# Minibinder design review: a MarR family regulator

The target is a MarR family transcriptional regulator from Pseudomonadota.

Target sequence: MDERLSRKPMPPMAGRPPPADFYEPTSYNPSDSVGYLMRRIMSLVALAVERELESTGLTHAQWIPLFKLAVHPGGATVAELARLCELDAGAMTRLLDRLEAKGLCQRERSSEDRRVVRLALTPQGKAVAEQIPVALSRVQNAYLAGFSREEWLLLKSFLARILDNAQQGCAGKKNP

Starting binder sequence: MSDESKELIEILEEFKELADKELEANGGDDEEAEDAKDIFESFIDKLKNGNFSIRLQYRAFDYMFFFLELLEERKQ

Folding the sequences together gives this model.
């Protein structure tokens, strides 16, 4: 027996079923797929969050780095925020300039190394950032109207299973 | 550059132009459109510099769909 093939499949575990066969190429309708539904839901969630934050003056692109700063003790450099938000440094700088112009964040020199400049929330920025989890909670609760707690937990478990299946398919590739 | 990357860049250029038009229509006073222009440019630059990650592509589509929903809402 080939030694590589002696990596015998683990005994069947709850998380290792064969692929499903729900989608057929001859009748595939992208607008009805689970993937399309998730994409559509996420774009509508994003718009609803922007609306819940309208009184703050934050755009969709602006609330994300503000929230990242709120959960990062000690602030962050532009490079760190750009990586966390998956933007280049130029785009991040322009967003942060707009946030700074609104008085929500400011650049500060590190007390440990004065050559390092970090973005930190102002007191006004902290107050605005506290509204973000409120907006996120309101939007998600509105979209889950009519669900029981049991249905909500089951839905999360289904989404976690899909995520796990997708991550197994992508094993081995890392983006530096 | 792959054909897929060229097609995504073309779509992003259209969205950047759409954001420019929206910004001009609002007299240059539209932070959502201004931010969107910067974001679409960032995605275009990354793709042109050979960044073809699936994560970048998902982020680009996420933002394009958000921007379409925003513009549709503004028409109402």
């Amino acid at each position: 027996m080939d030694e590589r093939l002696s990596r015998k499949p683990m005994p069947p575990m709850a998380g290792r079923p064969p692929p499903a066969d729900f989608y057929e190429p001859t009748s595939y309708n992208p607008s009805d797929s689970v993937g399309y539904l998730m994409r559509r839901i996420m774009s509508l969630v994003a718009l609803a969050v922007e609306r819940e934050l309208e009184s703050t003056g934050l755009t969709h692109a602006q609330w994300i780095p503000l929230f990242k700063l709120a959960v990062h003790p000690g602030g962050a450099t532009v490079a760190e925020l750009a990586r966390l938000c998956e933007l280049d440094a130029g785009a991040m700088t322009r967003l942060l300039d707009r946030l700074e112009a609104k008085g929500l964040c400011q650049r500060e020199r590190s007390s440990e190394d004065r050559r390092v400049v970090r973005l930190a929330l102002t007191p006004q920025g902290k107050a605005v950032a506290e509204q973000i989890p409120v907006a996120l909670s309101r939007v998600q609760n509105a979209y889950l109207a009519g669900f029981s707690r049991e249905e909500w937990l089951l839905l999360k478990s289904f989404l976690a299973r899909i995520l796990d299946n997708a991550q197994q398919g992508c094993a081995g590739k890392k983006n530096p | 550059m792959s054909d897929e990357s060229k097609e995504l860049i073309e779509i992003l250029e259209e969205f950047k132009e759409l954001a420019d038009k929206e910004l001009e229509a609002n007299g240059g006073d539209d932070e959502e459109a201004e931010d969107a222009k910067d974001i679409f440019e960032s995605f275009i630059d990354k793709l042109k510099n050979g960044n073809f990650s699936i994560r970048l592509q998902y982020r680009a589509f996420d933002y394009m769909f958000f921007f379409l929903e925003l513009l549709e809402e503004r028409k109402q």

All structures and effects described here come from computational prediction and may not reflect real binding.

## 1. E31F and F43M

In the binder's second helix, E31 touches target T59, hydrogen-bonds to Q62 and forms a salt bridge with K102, while F43 rests on target L87. Once both replacements are made, the binder is predicted to bind far more loosely. No reliable pose emerges. Losing E31's polar contacts may matter, but the two effects cannot be separated.

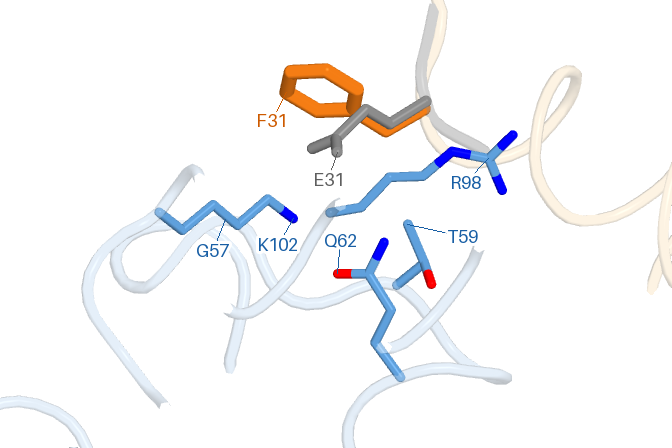
E31F near target T59, Q62 and K102, with the old side chain gray, the new one orange and target residues blue. The close-ups each come from a single predicted structure, whose polar contacts are dashed; the text follows the consensus of the predictions, so the two can differ.

## 2. F66Y

Binder F66, in the third helix, lies against target A46, L47 and H60. In silico, F66Y should leave affinity about the same. Tyrosine keeps all three contacts, probably because the ring is preserved, although binder E31 loses its hydrogen bond to target Q62.

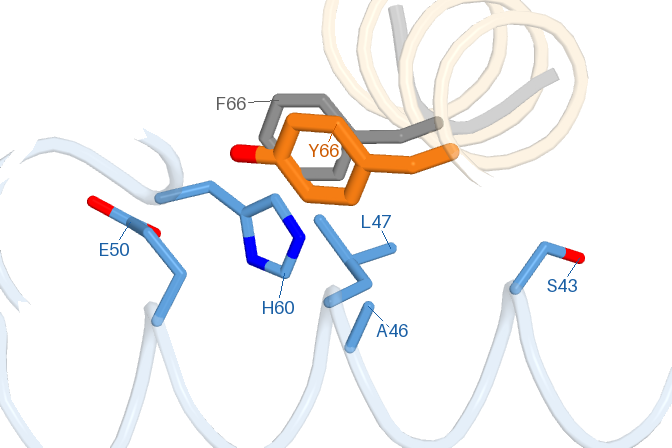
F66Y beside target A46, L47, E50 and H60.

## 3. R55E

Binder R55, also in the third helix, forms a salt bridge with target loop residue E86. In terms of predicted binding, R55E is neither a gain nor a loss. Glutamate still touches E86, and tolerance of the reversed charge suggests that the bridge contributes little.

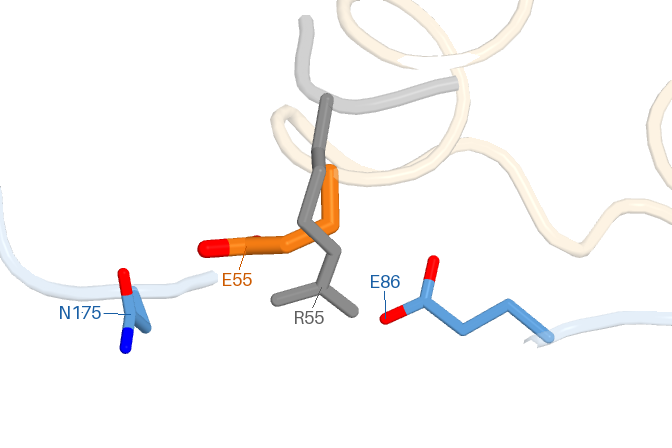
R55E with target E86 and N175.

## 4. E31Y

This replacement changes only binder E31, the partner of target T59, Q62 and K102. The model flags E31Y as probably looser than the parent. Tyrosine merely grazes T59 and K102, and binder D35 loses contact with target A61. The ring apparently cannot substitute for the carboxylate's hydrogen bond and salt bridge.

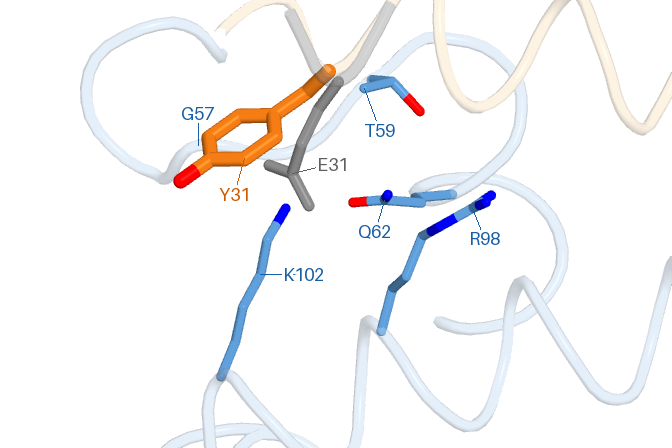
E31Y near target T59, Q62 and K102.

## 5. R55Q

Binder R55, paired with target E86, becomes a neutral glutamine. Taken alone, R55Q is expected to bind about as tightly as the parent. It touches E86 without a salt bridge, again suggesting that charge matters little at this position.

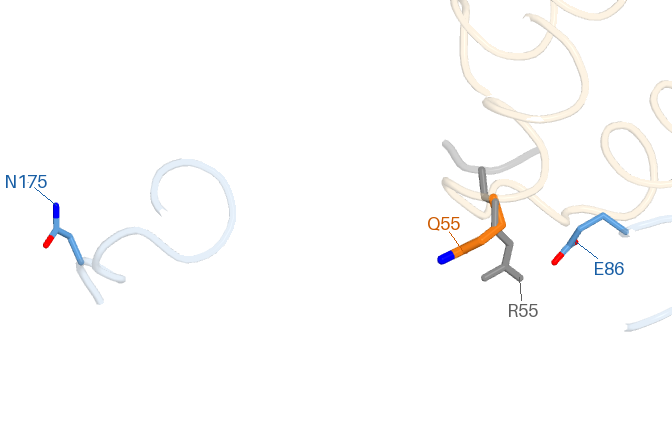
R55Q with target E86 and N175.

## 6. I39V and F66Y

Binder I39, in the second helix, contacts target A61 and L87, and F66 meets target A46, L47 and H60. Once both replacements are adopted, the binder is predicted to bind more tightly, and this mutant becomes the parent.

V39 keeps only L87, while Y66 retains the ring's contacts. Since F66Y alone makes little difference, the gain probably comes from I39V or the combination. The contacts do not explain it, though a smaller side chain might let the helix settle better.

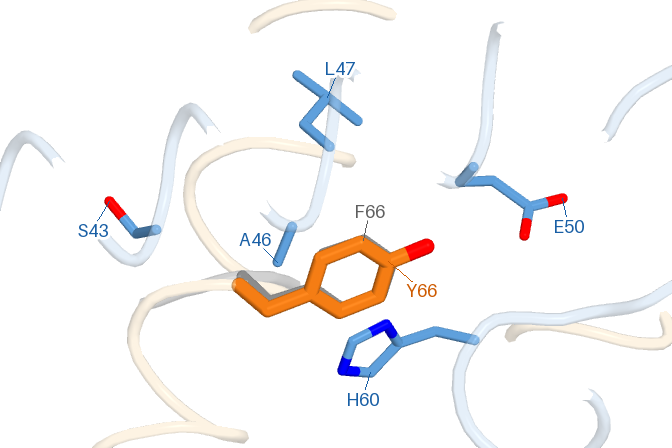
F66Y beside target A46, L47, E50 and H60.

## 7. D35E and F65Y

Binder D35 hydrogen-bonds to target T59 and Q62, touches A61 and L95, and pairs with R98. Binder F65 lies on target R39. In silico, D35E with F65Y should lower affinity.

E35 keeps the polar contacts, and binder Y65 and Y66 gain hydrogen bonds to target R39 and E50, respectively. However, three binder–target pairings disappear: E32 with the H60 backbone, the D38 salt bridge with R98, and Y63 with A61. The longer acid may displace its neighbours, but neither replacement is tested alone.

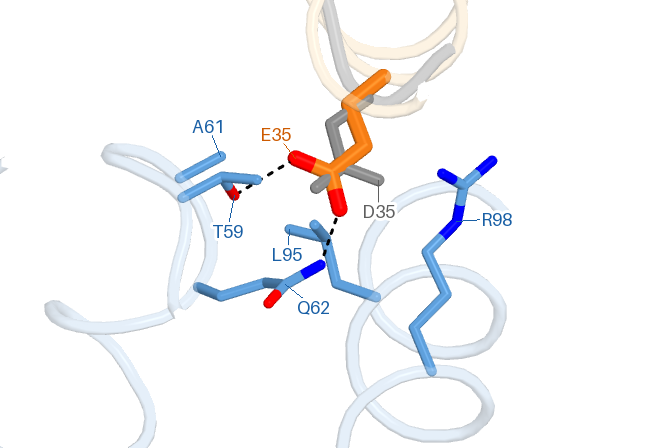
D35E among target T59, A61, Q62, L95 and R98.

## 8. F43Y

Binder F43 sits against target L87. In terms of predicted binding, F43Y is level with the parent. Tyrosine keeps the contact, so the ring probably does the work and the hydroxyl adds little.

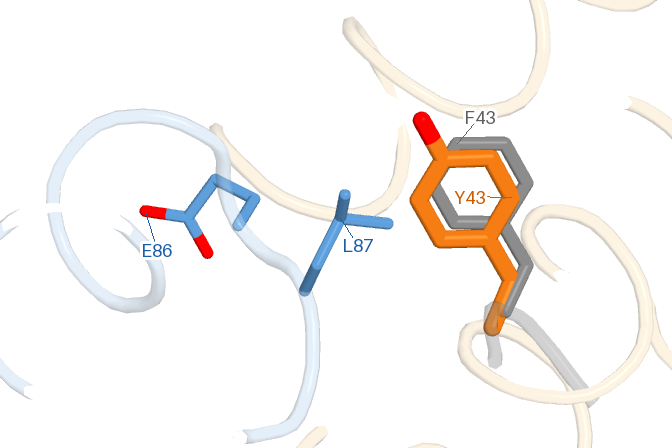
F43Y next to target E86 and L87.

## 9. D35M and D38F

Binder D35 engages target T59, Q62 and R98, and one turn along, D38 forms salt bridges with target R94 and R98. The model flags D35M with D38F as probably far looser than the parent. It finds no credible bound arrangement. Two hydrophobic side chains likely leave the arginines without acidic partners, though each replacement's share is unknown.

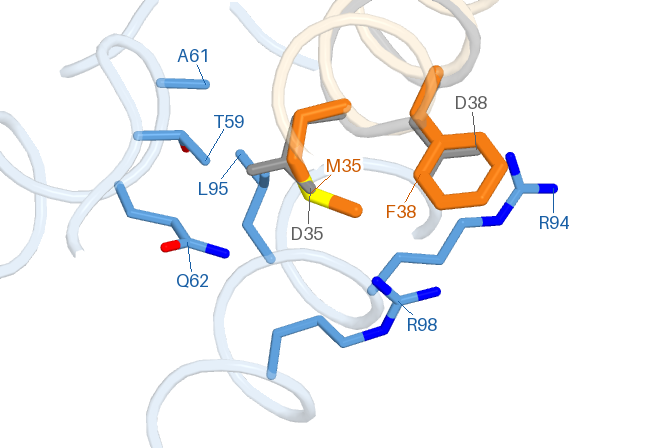
D35M and D38F with target T59, Q62, R94 and R98.

## 10. E32K

Binder E32 touches target T59 and hydrogen-bonds to the H60 backbone, but sits near the like charge of E50. Taken alone, E32K is expected to bind more tightly, and it becomes the parent.

Lysine gives up the backbone bond and forms a salt bridge with E50, so turning repulsion into attraction is the likely benefit. Binder Y66 also gains a hydrogen bond to target E50, while binder S42 loses its bond to the target D88 side chain.

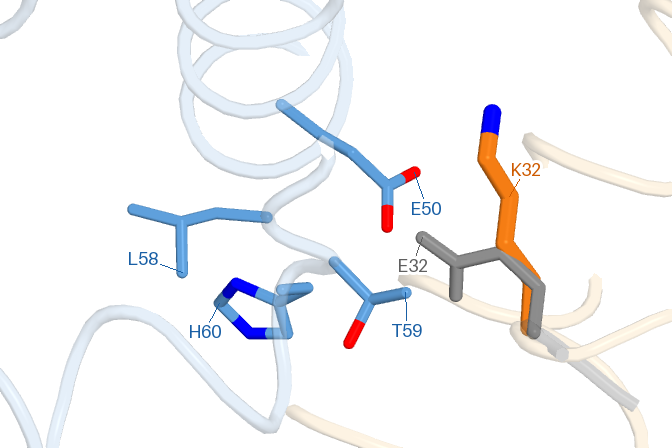
E32K with target E50, T59 and H60.

## 11. K46Q

Binder K46, in the second helix, lies against target L87 and D88. Once K46Q is introduced, the binder is predicted to bind far more loosely than this parent. No dependable pose is found. Losing a positive charge near D88 might contribute, but K46 makes no salt bridge, so the cause is uncertain.

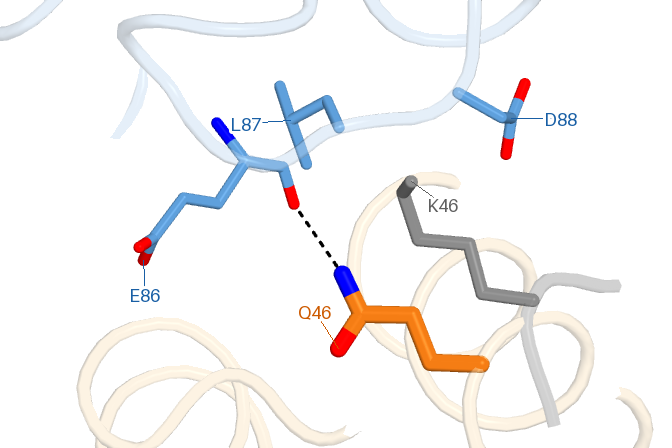
K46Q near target E86, L87 and D88.

## 12. L56D

Binder L56, in the third helix, only brushes target E86. In silico, L56D should lower affinity sharply. Aspartate makes equally slight contact, so the interface offers no clear explanation. It may destabilize the binder, since it favors helices less than leucine and is costly to bury.

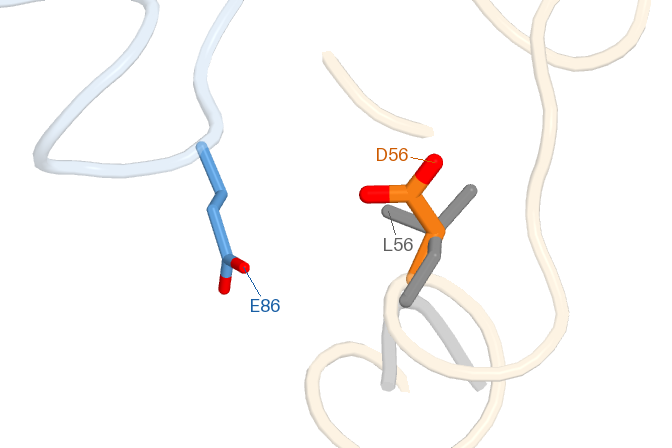
L56D with target E86.

## 13. D38Q

Binder D38 pairs with both R94 and R98 of the target. In terms of predicted binding, D38Q is a step backward. Glutamine still touches R94 but loses both salt bridges, suggesting that this site needs a negative charge and that polarity alone is insufficient.

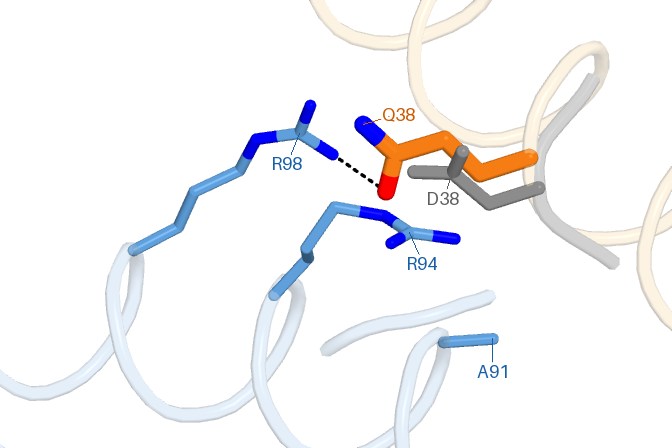
D38Q near target A91, R94 and R98.

## 14. S42D

Binder S42 hydrogen-bonds to the backbone of target D88. The model flags S42D as probably much looser than the parent. Aspartate keeps that bond and touches target L87 and A91, but brings its charge close to D88. Repulsion may shift the binder, whose V39, Y63 and E69 lose contact with target L87, A61 and R40, respectively.

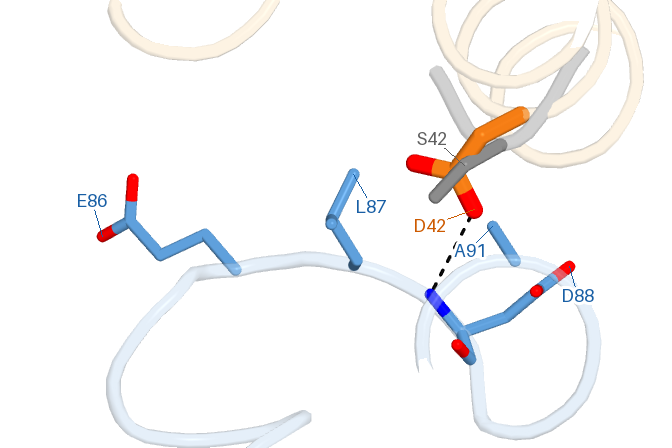
S42D beside target L87, D88 and A91.

## 15. R59A

In this parent, binder R59 forms a salt bridge with target E86 from the third helix. Taken alone, R59A is expected to bind more tightly, and it is carried forward. Alanine simply rests against E86. The contacts do not account for the gain, although a small, helix-favoring residue may fit more easily than a long, flexible arginine.

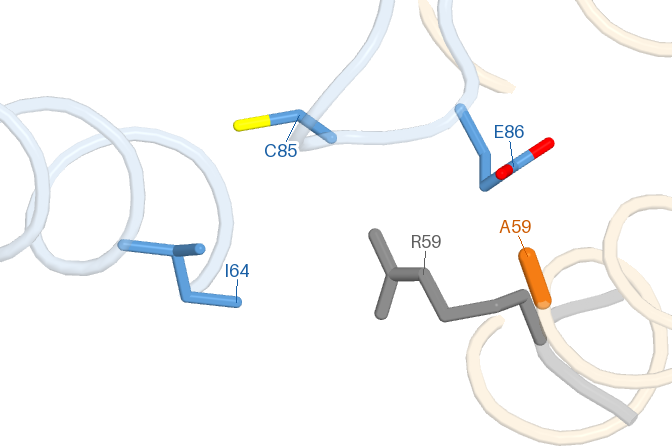
R59A with target I64, C85 and E86.

## 16. K46Q

Binder K46 still touches target L87 and D88, now in a parent carrying A59. Once K46Q is made here, the binder is predicted to bind about as before, and the parent is retained.

Q46 touches D88 and hydrogen-bonds to the target E86 backbone, while binder S42 regains its bond to the D88 side chain. The contrast with mutant 11 suggests that removing R59 changes how this loop is accommodated, or that the earlier prediction is fragile.

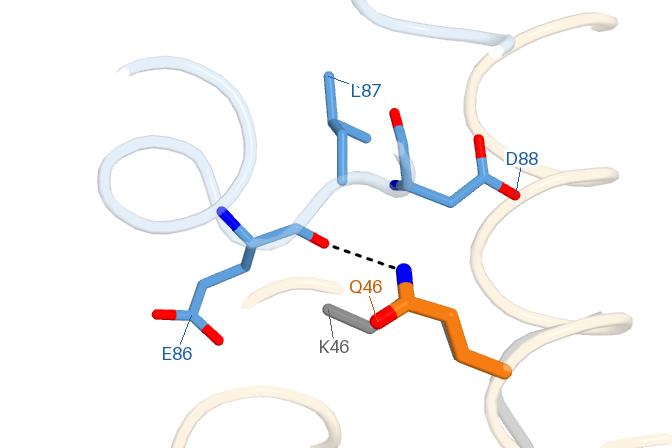
K46Q near target E86, L87 and D88.

## What the predictions favor

The best design is mutant 15, which carries E32K, I39V, R59A and F66Y and is predicted to bind far better than the starting binder.

Final binder sequence: MSDESKELIEILEEFKELADKELEANGGDDEKAEDAKDVFESFIDKLKNGNFSIRLQYAAFDYMFYFLELLEERKQ

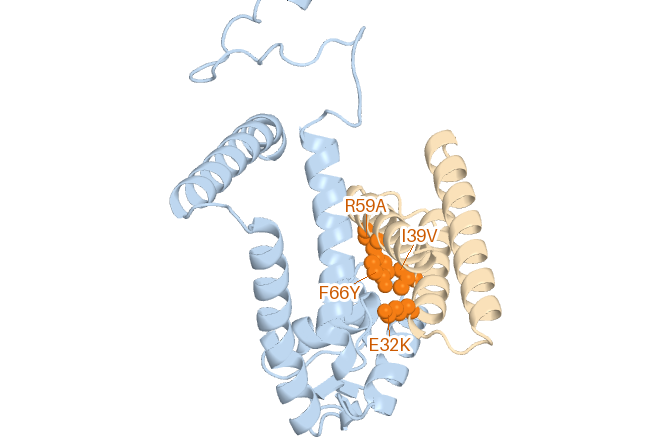
The final complex, with the target pale blue, the binder pale orange and side chains that differ from the start as orange spheres.

The predictions favor a second helix that matches the target's charges. Binder E31, D35 and D38 supply acids for target K102, R98 and R94, with E31 and D35 also hydrogen-bonding to Q62. Binder K32 supplies the opposite charge and, in the final model, reaches both target E50 and E54.

At the target's E86–D88 loop, the model favors compact binder residues (V39, S42 and A59) and accepts either F or Y at binder position 43 against L87. Salt bridges to E86 appear dispensable, and tolerance of glutamine at binder position 46 varies with the parent.

On the third helix, either F or Y at binder position 66 covers target A46, L47 and H60. Binder Y63, F65, E69, L70 and E73 extend the interface, but none is tested alone.

The predictions argue against an aromatic residue at binder position 31, removing the acid at 38, and placing aspartate at 42 or 56. Changes at 35 appear only in paired mutants that fare worse, so keeping D35 is the cautious choice.